Designing a minibinder for a PemK/MazF family toxin

How does a small protein cover a greasy patch that has charged residues around its edge? Water must be displaced from the hydrocarbon without leaving polar groups stranded. That was the problem posed by this site on a type II toxin-antitoxin system PemK/MazF family toxin from a Chloroflexota bacterium.

The target: MMNGWLSGHLCLTFVRRGNSNVVGDLVLAPLPFTDLSELKVRPVVVVADVGMRDWIVCQITSRWPERMLRIQIADSDLHNGNIRVISYARPDRIFTLNERVFRRTLGRLTDAKRDEILAAVRNLF

The 80-residue starting binder: MSYRKRMLKKAKKHKKKHPKEFKKQEKKNSKMIKKYWTPENALDILDALYKAGFISKKTLLLLYELVREIFGLSEDDDDD

Modelled complex:
């Protein structure tokens, strides 16, 4: 049942259209652990296009390690896609990544949440 | 001399001309940079923020000098 439904409609839609990254996308990407022990695939928000297929991204976490400088993301903050648990963008945790390492697009933020995260990054400086 | 080395020299002079603005950046961002950035990626992040229009050239130079001070960067990297 589910396999037939997905292959009939959703799979054709995805196959027919390729998505390019845009600011506000949620994507899975490999990021290092703080102890340098390994790379781990984690969700990130795409924050800026820097050319040559490089992007600034902002780490997302599901934990509550500190209350400072984090921006909550709930399912209502997505145009499409799904985030399984309430999560937080950390504007102070930014990286540059080439889009070649992006694994999968999880969805796209609403304009309001996107702009909130961009403003928080700008306001660090 | 590389781009990064020229920018580090320019940033040093820029701090001398704008000491109050440098102190503001130091107060705002030293803790974050020390905790989450590394010597290997800090200047890459700054260049990306500038290219993306998140910071001005003047702010870029202040942050270049801040990163240099935090991580001990110099024109002669072999001395570190």
């Amino acid at each position: 049942m589910m396999n037939g439904w997905l292959s009939g409609h959703l799979c054709l839609t995805f196959v027919r259209r390729g998505n390019s990254n845009v600011v506000g996308d949620l994507v899975l990407a490999p990021l290092p652990f703080t102890d340098l022990s390994e790379l781990k695939v984690r969700p990130v928000v795409v924050v800026a296009d820097v050319g040559m297929r490089d992007w600034i991204v902002c780490q997302i976490t599901s934990r509550w390690p500190e209350r400072m400088l984090r921006i909550q993301i709930a399912d209502s903050d997505l145009h499409n896609g799904n985030i399984r648990v309430i999560s937080y963008a950390r504007p102070d945790r930014i990286f540059t990544l080439n889009e070649r390492v992006f694994r999968r697009t999880l969805g796209r933020l609403t304009d309001a949440k996107r702009d909130e995260i961009l403003a928080a990054v700008r306001n660090l400086f | 001399m590389s781009y990064r080395k020229r920018m580090l020299k320019k940033a040093k002079k820029h701090k001398k001309k704008h000491p109050k603005e440098f102190k503001k950046q130091e107060k705002k961002n030293s803790k974050m940079i020390k905790k989450y950035w590394t010597p290997e990626n800090a200047l890459d992040i700054l260049d990306a923020l500038y290219k993306a229009g998140f910071i001005s050239k003047k702010t870029l130079l202040l942050l270049y000098e801040l990163v240099r001070e935090i991580f001990g960067l110099s024109e002669d990297d072999d001395d570190d």

All structures here were computed, and every binding outcome was inferred from them, without any measurement. Each round modified the best design so far, the baseline, and was compared with it.

1. The first swap was L to K at position 49, in binder helix 3, where leucine lay against target I56, I94 and F125. Predicted affinity decreased sharply. No reliable pose emerged, probably because a charge is costly to bury among such nonpolar neighbors.

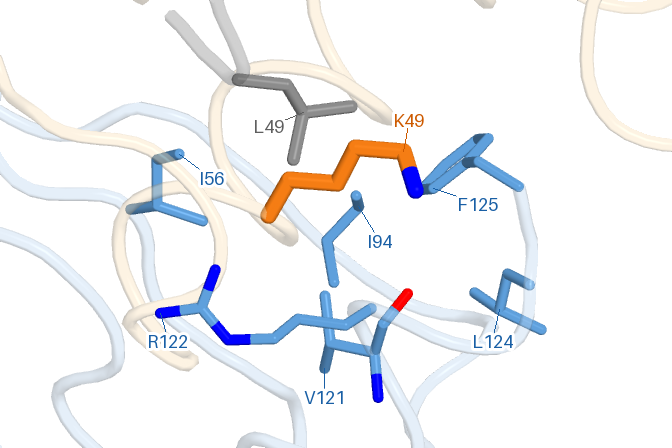
L to K at position 49, overlaid on the earlier pose near target I56, I94 and F125, with the old side chain gray, the new one orange and target residues blue. These views use one predicted model apiece and draw its polar contacts as dashes; a bond that most other predictions lack is treated as absent in the text.

2. Next came A to L at position 52, also in helix 3, where alanine grazed target A48 and V50. The variant was expected to be a much weaker binder. Its placement was uncertain, but the spot may have offered little room for a larger side chain.

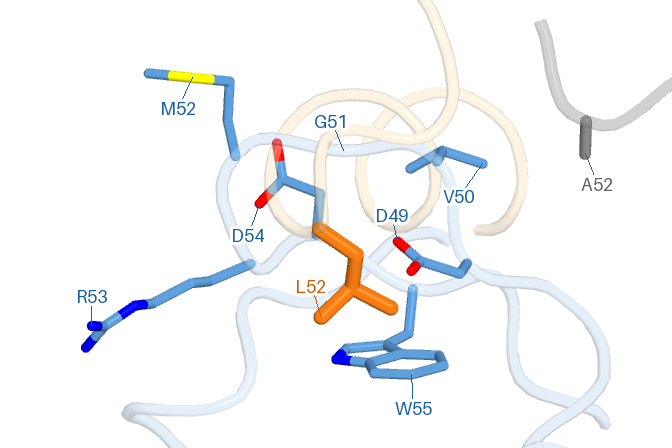
A to L at position 52, overlaid on the earlier pose near target D49 and V50.

3. In the loop after helix 3, the swap was F to T at position 54. The ring had rested on target V47, A48, L118, V121 and R122. Predicted affinity fell steeply. Threonine reached only R122, presumably leaving the hydrophobic pocket unfilled.

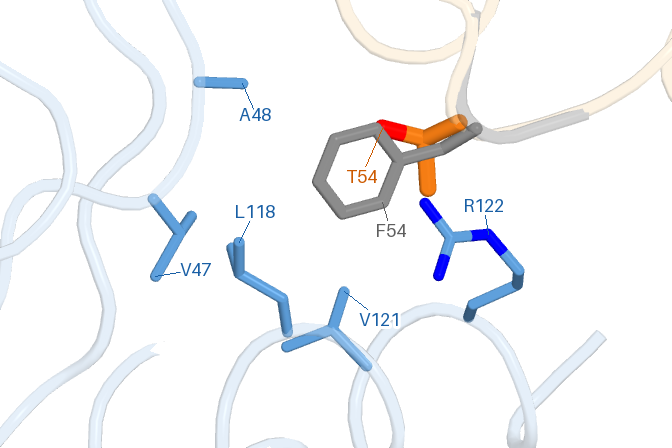
F to T at position 54, with target V47, A48, L118, V121 and R122.

4. This round paired L to R at position 49 with F to W at position 54, replacing the residues on target I56, I94 and F125 and in the V47 pocket. A much weaker binder was predicted. No dependable pose was found; buried charge was a plausible cause, though the swaps were not separated.

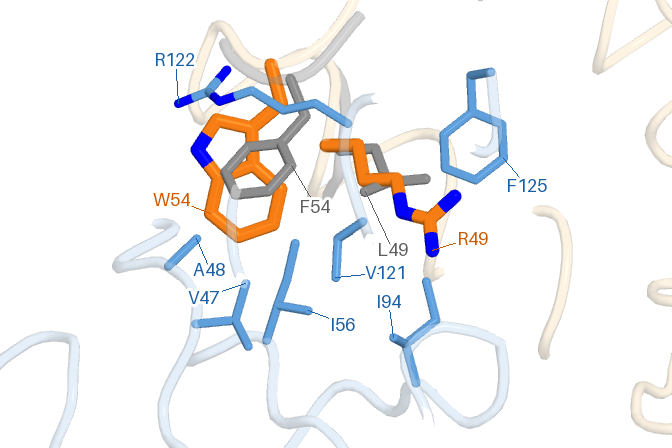
L to R at position 49 and F to W at position 54, overlaid on the earlier pose near target V47, I56 and F125.

5. Then came F to D at position 54, replacing the ring beside target V47, L118 and V121. Predicted affinity dropped a long way. The complex could not be modelled with confidence, and a short carboxylate likely suited this pocket poorly, even with target R122 nearby.

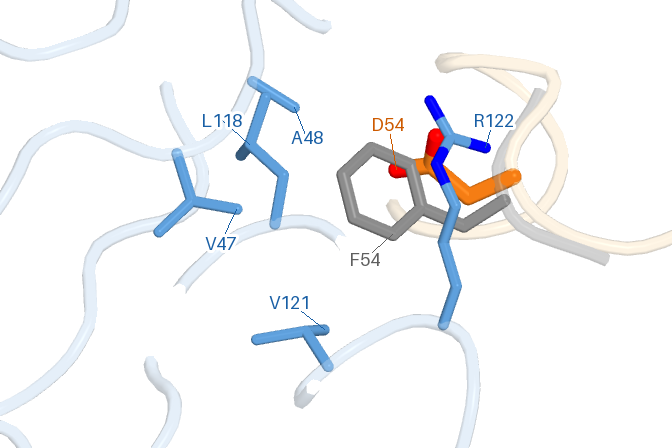
F to D at position 54, overlaid on the earlier pose near target V47, V121 and R122.

6. Two swaps came together: A to L at position 48, which touched target V50 and I56, and L to S at position 63, which met target F125 from helix 4. Expected binding was far weaker. With no trustworthy pose, either crowding at 48 or lost hydrocarbon at 63 could have been responsible.

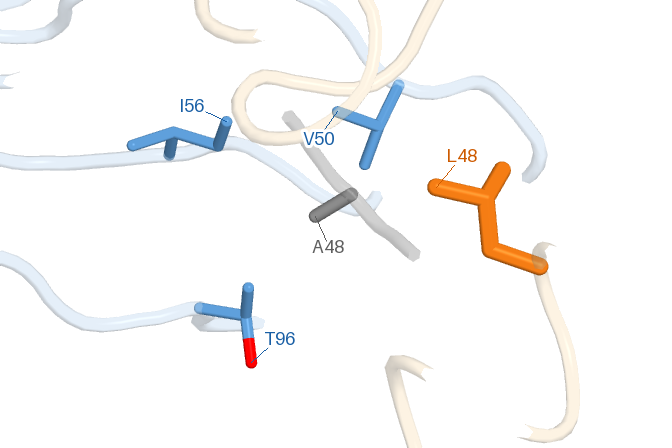
A to L at position 48, overlaid on the earlier pose near target V50, I56 and T96.

7. The next swap, L to Q at position 49, revisited the contact with target I56, I94 and F125. Predicted affinity decreased greatly. The pose was again unresolved, suggesting that even uncharged polar groups were unwelcome there.

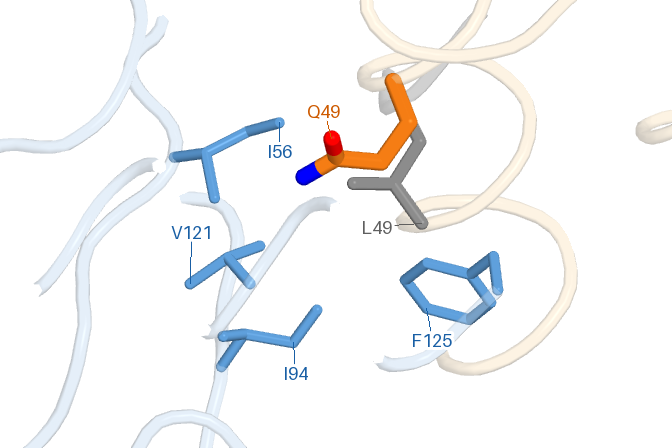
L to Q at position 49, overlaid on the earlier pose near target I56, I94 and F125.

8. This round combined N to L at position 29, in helix 2, with F to W at position 54, in the V47 pocket. Asparagine had touched target F125 and hydrogen-bonded to the target L124 backbone. Predicted affinity increased, and both swaps entered the baseline. Binder L29 lay against L124 and F125, while W54 kept all five pocket partners. Extra buried surface perhaps outweighed lost contacts, including binder Q25's hydrogen bond to F125, but neither swap could be credited alone.

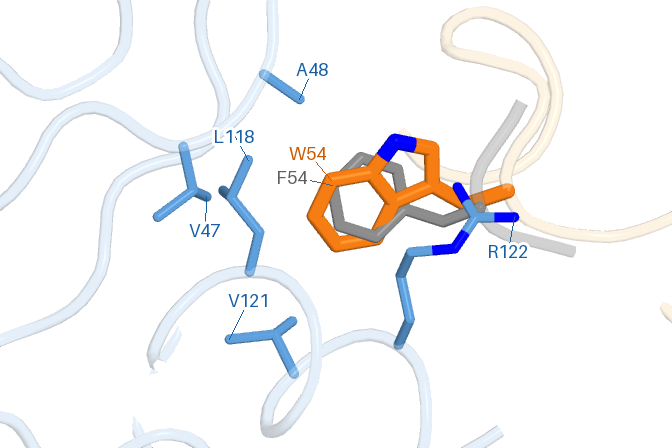
F to W at position 54, with target V47, A48, L118, V121 and R122.

9. In helix 3, the swaps were D to W at position 44, which brushed target T96, and K to M at position 51, which leaned on target V50. The result was expected to be a far weaker binder. The pose shifted, and both new residues only skimmed those partners, so the added hydrophobicity apparently found little to bury against.

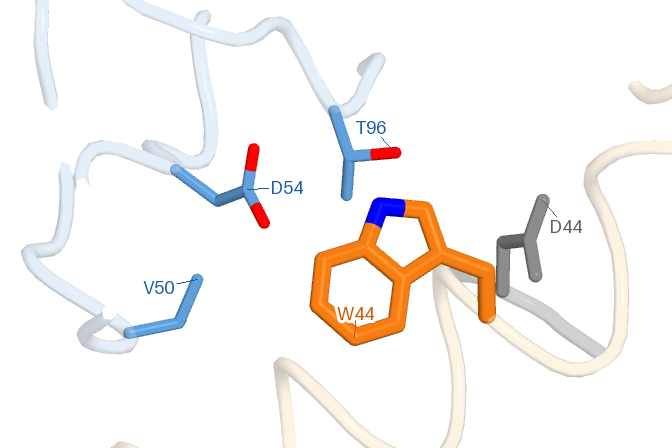
D to W at position 44, with target V50, D54 and T96.

10. Next was W to Y at position 54, where the indole spanned the pocket from target V47 to R122. Predicted affinity decreased. Tyrosine hydrogen-bonded to the V47 backbone but no longer reached L118, suggesting that filling the pocket mattered more than the new bond.

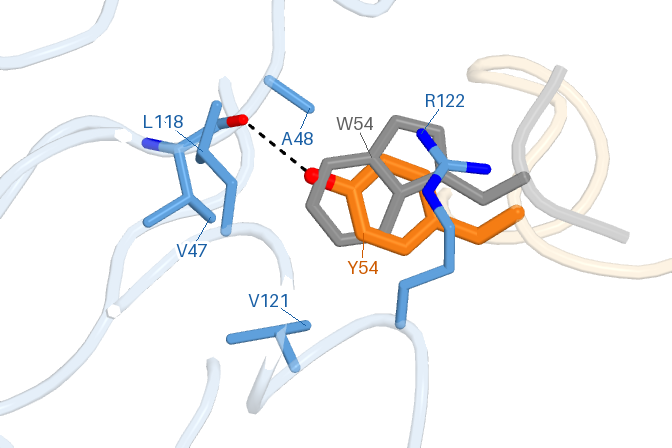
W to Y at position 54, with target V47, L118 and R122.

11. Helix 2 received M to F at position 32, which touched target D92 and F125, and K to G at position 35, which had no lasting target contact. A weaker binder was expected. The ring traded F125 for L124, and glycine still had no steady partner. Either the altered packing or a glycine-loosened helix might have explained the loss.

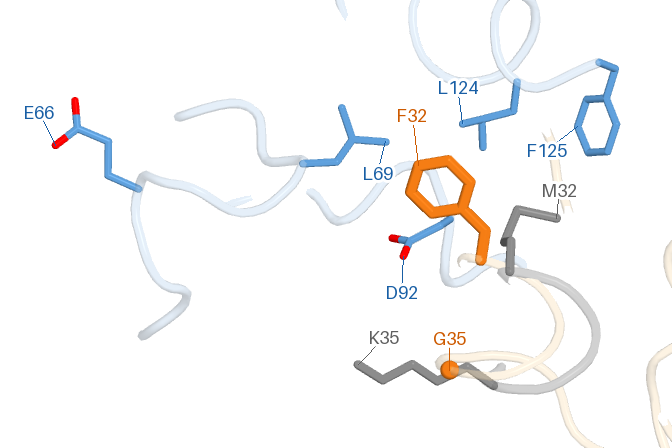
M to F at position 32 and K to G at position 35, with target D92, L124 and F125.

12. A single swap followed, M to N at position 32, again beside target D92 and F125. Predicted affinity decreased substantially. Asparagine scarcely reached D92, and binder W37 lost target I94. Methionine's long, flexible, nonpolar chain probably fitted this edge better.

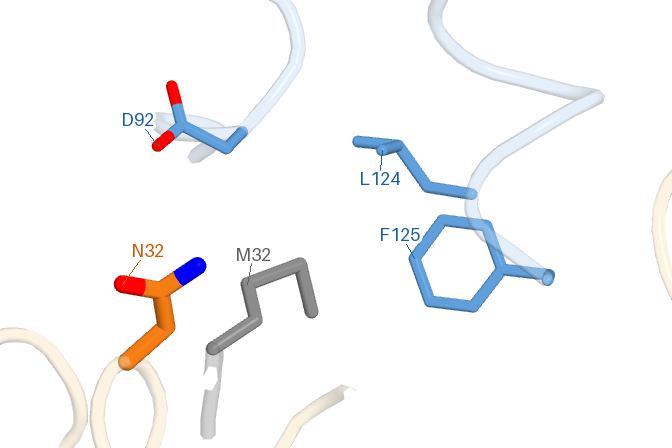
M to N at position 32, with target D92, L124 and F125.

13. This round joined K to Y at position 51, against target V50, with I to V at position 55, a loop residue against target F125. Expected binding weakened. Both contacts became marginal, and binder W37 left target I94. Looser packing was a likely cause, though neither swap was isolated.

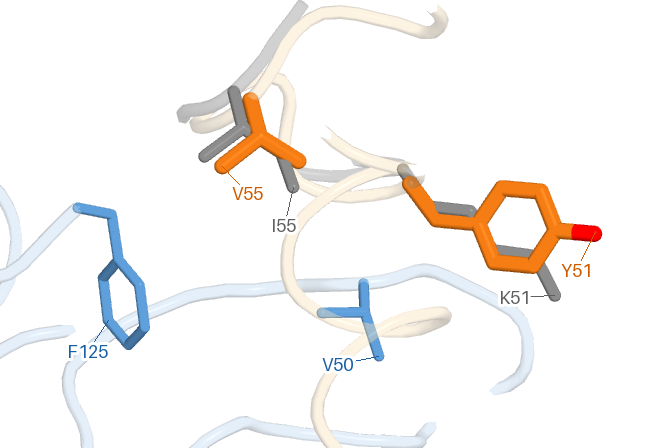
K to Y at position 51 and I to V at position 55, with target V50 and F125.

14. Then came L to G at position 49, where leucine now touched target I56 and F125. The variant was predicted to be a much weaker binder. Glycine hardly met F125, while binder W54 gained F125 and lost target L118. Removing the side chain probably left a cavity and may have destabilized the helix.

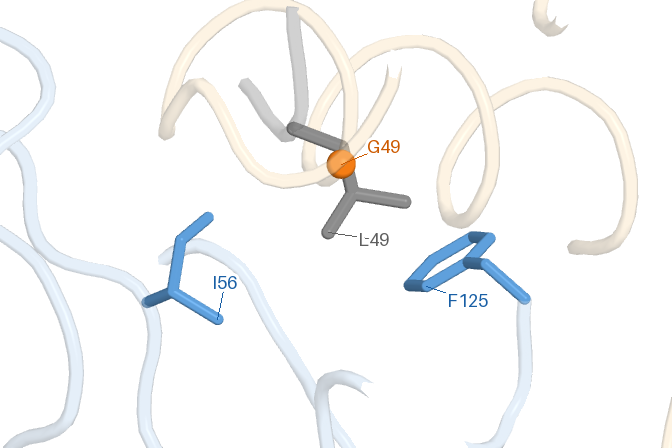
L to G at position 49, with target I56 and F125.

15. In helix 2, the swap was Y to Q at position 36. Tyrosine had hydrogen-bonded to target R90 and rested on D92 and R93. Predicted affinity increased, making this the baseline. Glutamine kept those contacts and added a backbone hydrogen bond with R93, while binder W37 gained one to the D92 backbone. The slimmer side chain perhaps let the binder settle closer to this polar loop.

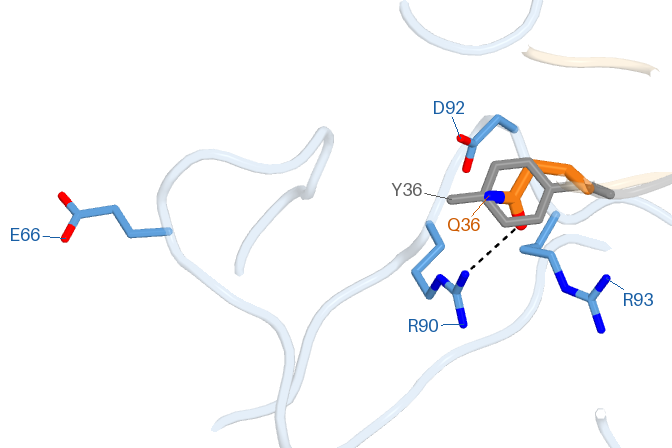
Y to Q at position 36, with target R90, D92 and R93.

16. Next came I to L at position 45, in helix 3, where isoleucine touched only target I94. This was expected to be a stronger binder, and it became the baseline. Leucine reached target I56, I94, F95 and T96, and binder N41 gained contact with F95 and a hydrogen bond to the T96 backbone. Branching farther from the main chain apparently matched these strands better.

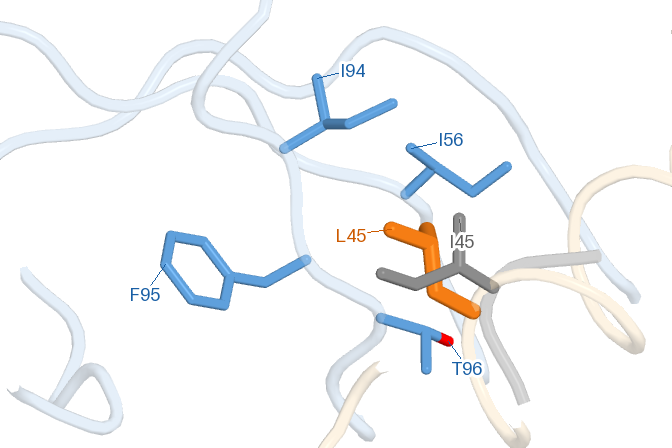
I to L at position 45, with target I56, I94, F95 and T96.

17. The following swap was A to F at position 52, where alanine lightly touched target A48, D49 and I56. Predicted affinity went down. The ring pressed against target A48, D49 and V50, but binder W54 lost A48 and K51 lost V50. As with leucine, bulk here seemed to interfere with the fit.

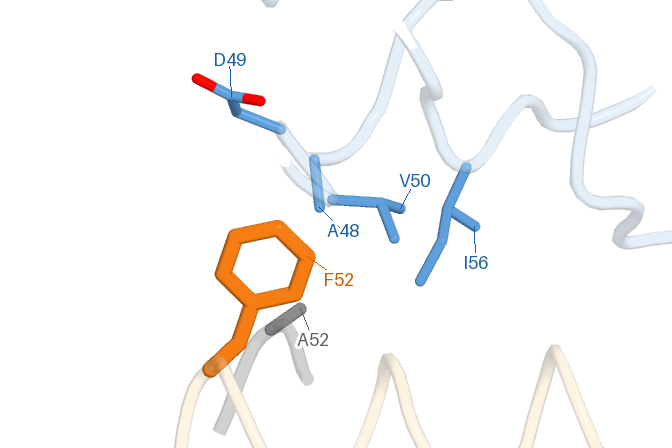
A to F at position 52, with target A48, D49 and V50.

18. This round tried L to I at position 49, still against target I56 and F125. Predicted affinity was essentially unchanged, and the baseline kept leucine. Isoleucine retained only F125, but binder W54 picked up both partners, possibly compensating.

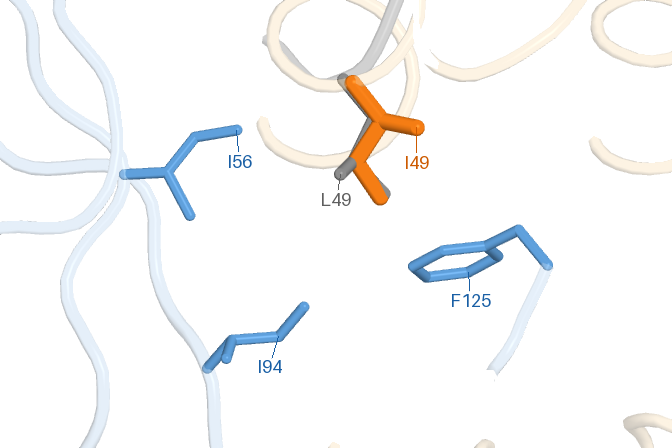
L to I at position 49, with target I56, I94 and F125.

19. The swap here was W to D at position 54, replacing the indole against target V47, A48, L118, V121 and R122. A far weaker binder was expected. No credible pose appeared, consistent with the pocket needing a large ring rather than a small charged group.

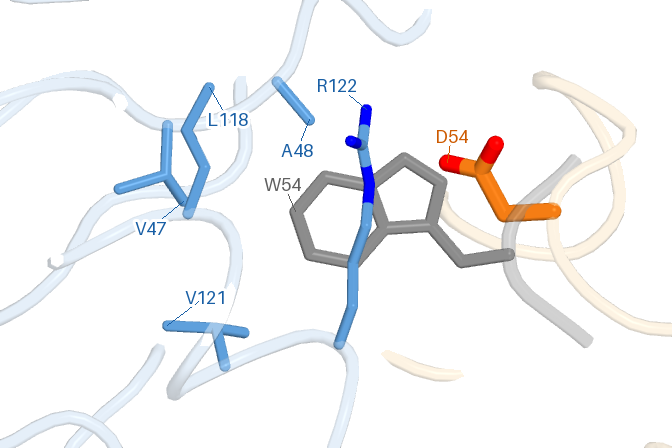
W to D at position 54, overlaid on the earlier pose near target V47, L118 and V121.

The best design came from round 16 and carried L29, Q36, L45 and W54. Its interface was modelled with confidence, and its predicted affinity was far above that of the start.

The final binder: MSYRKRMLKKAKKHKKKHPKEFKKQEKKLSKMIKKQWTPENALDLLDALYKAGWISKKTLLLLYELVREIFGLSEDDDDD

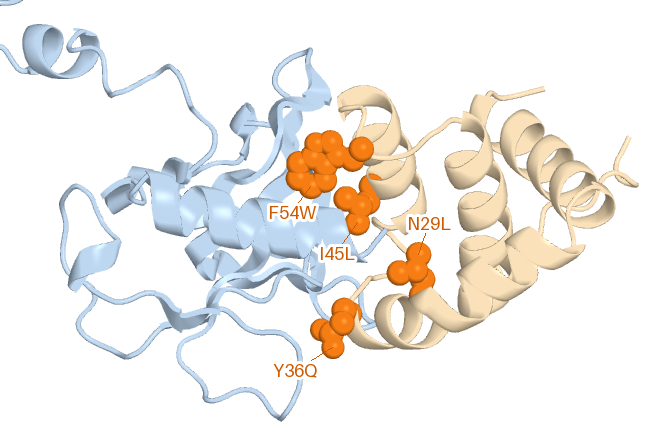
The final complex, with the target pale blue, the binder pale orange and side chains that differ from the start as orange spheres.

So what did this target want? The predictions favored a closely fitted nonpolar core: a large aromatic at binder position 54 for the pocket of target V47, L118 and V121, leucine or isoleucine at 49 by target F125, and leucine at 45 across target I56 and I94 to T96. Binder L29, I55 and L63 also covered F125, though their separate contributions were untested. At the polar edge, the predictions favored methionine at 32 and glutamine at 36, with binder W37 and N41 bonding to the target backbone. They disfavored polar residues or glycine at 49, small polar residues at 32 or 54, and bulk at 52 and possibly 48.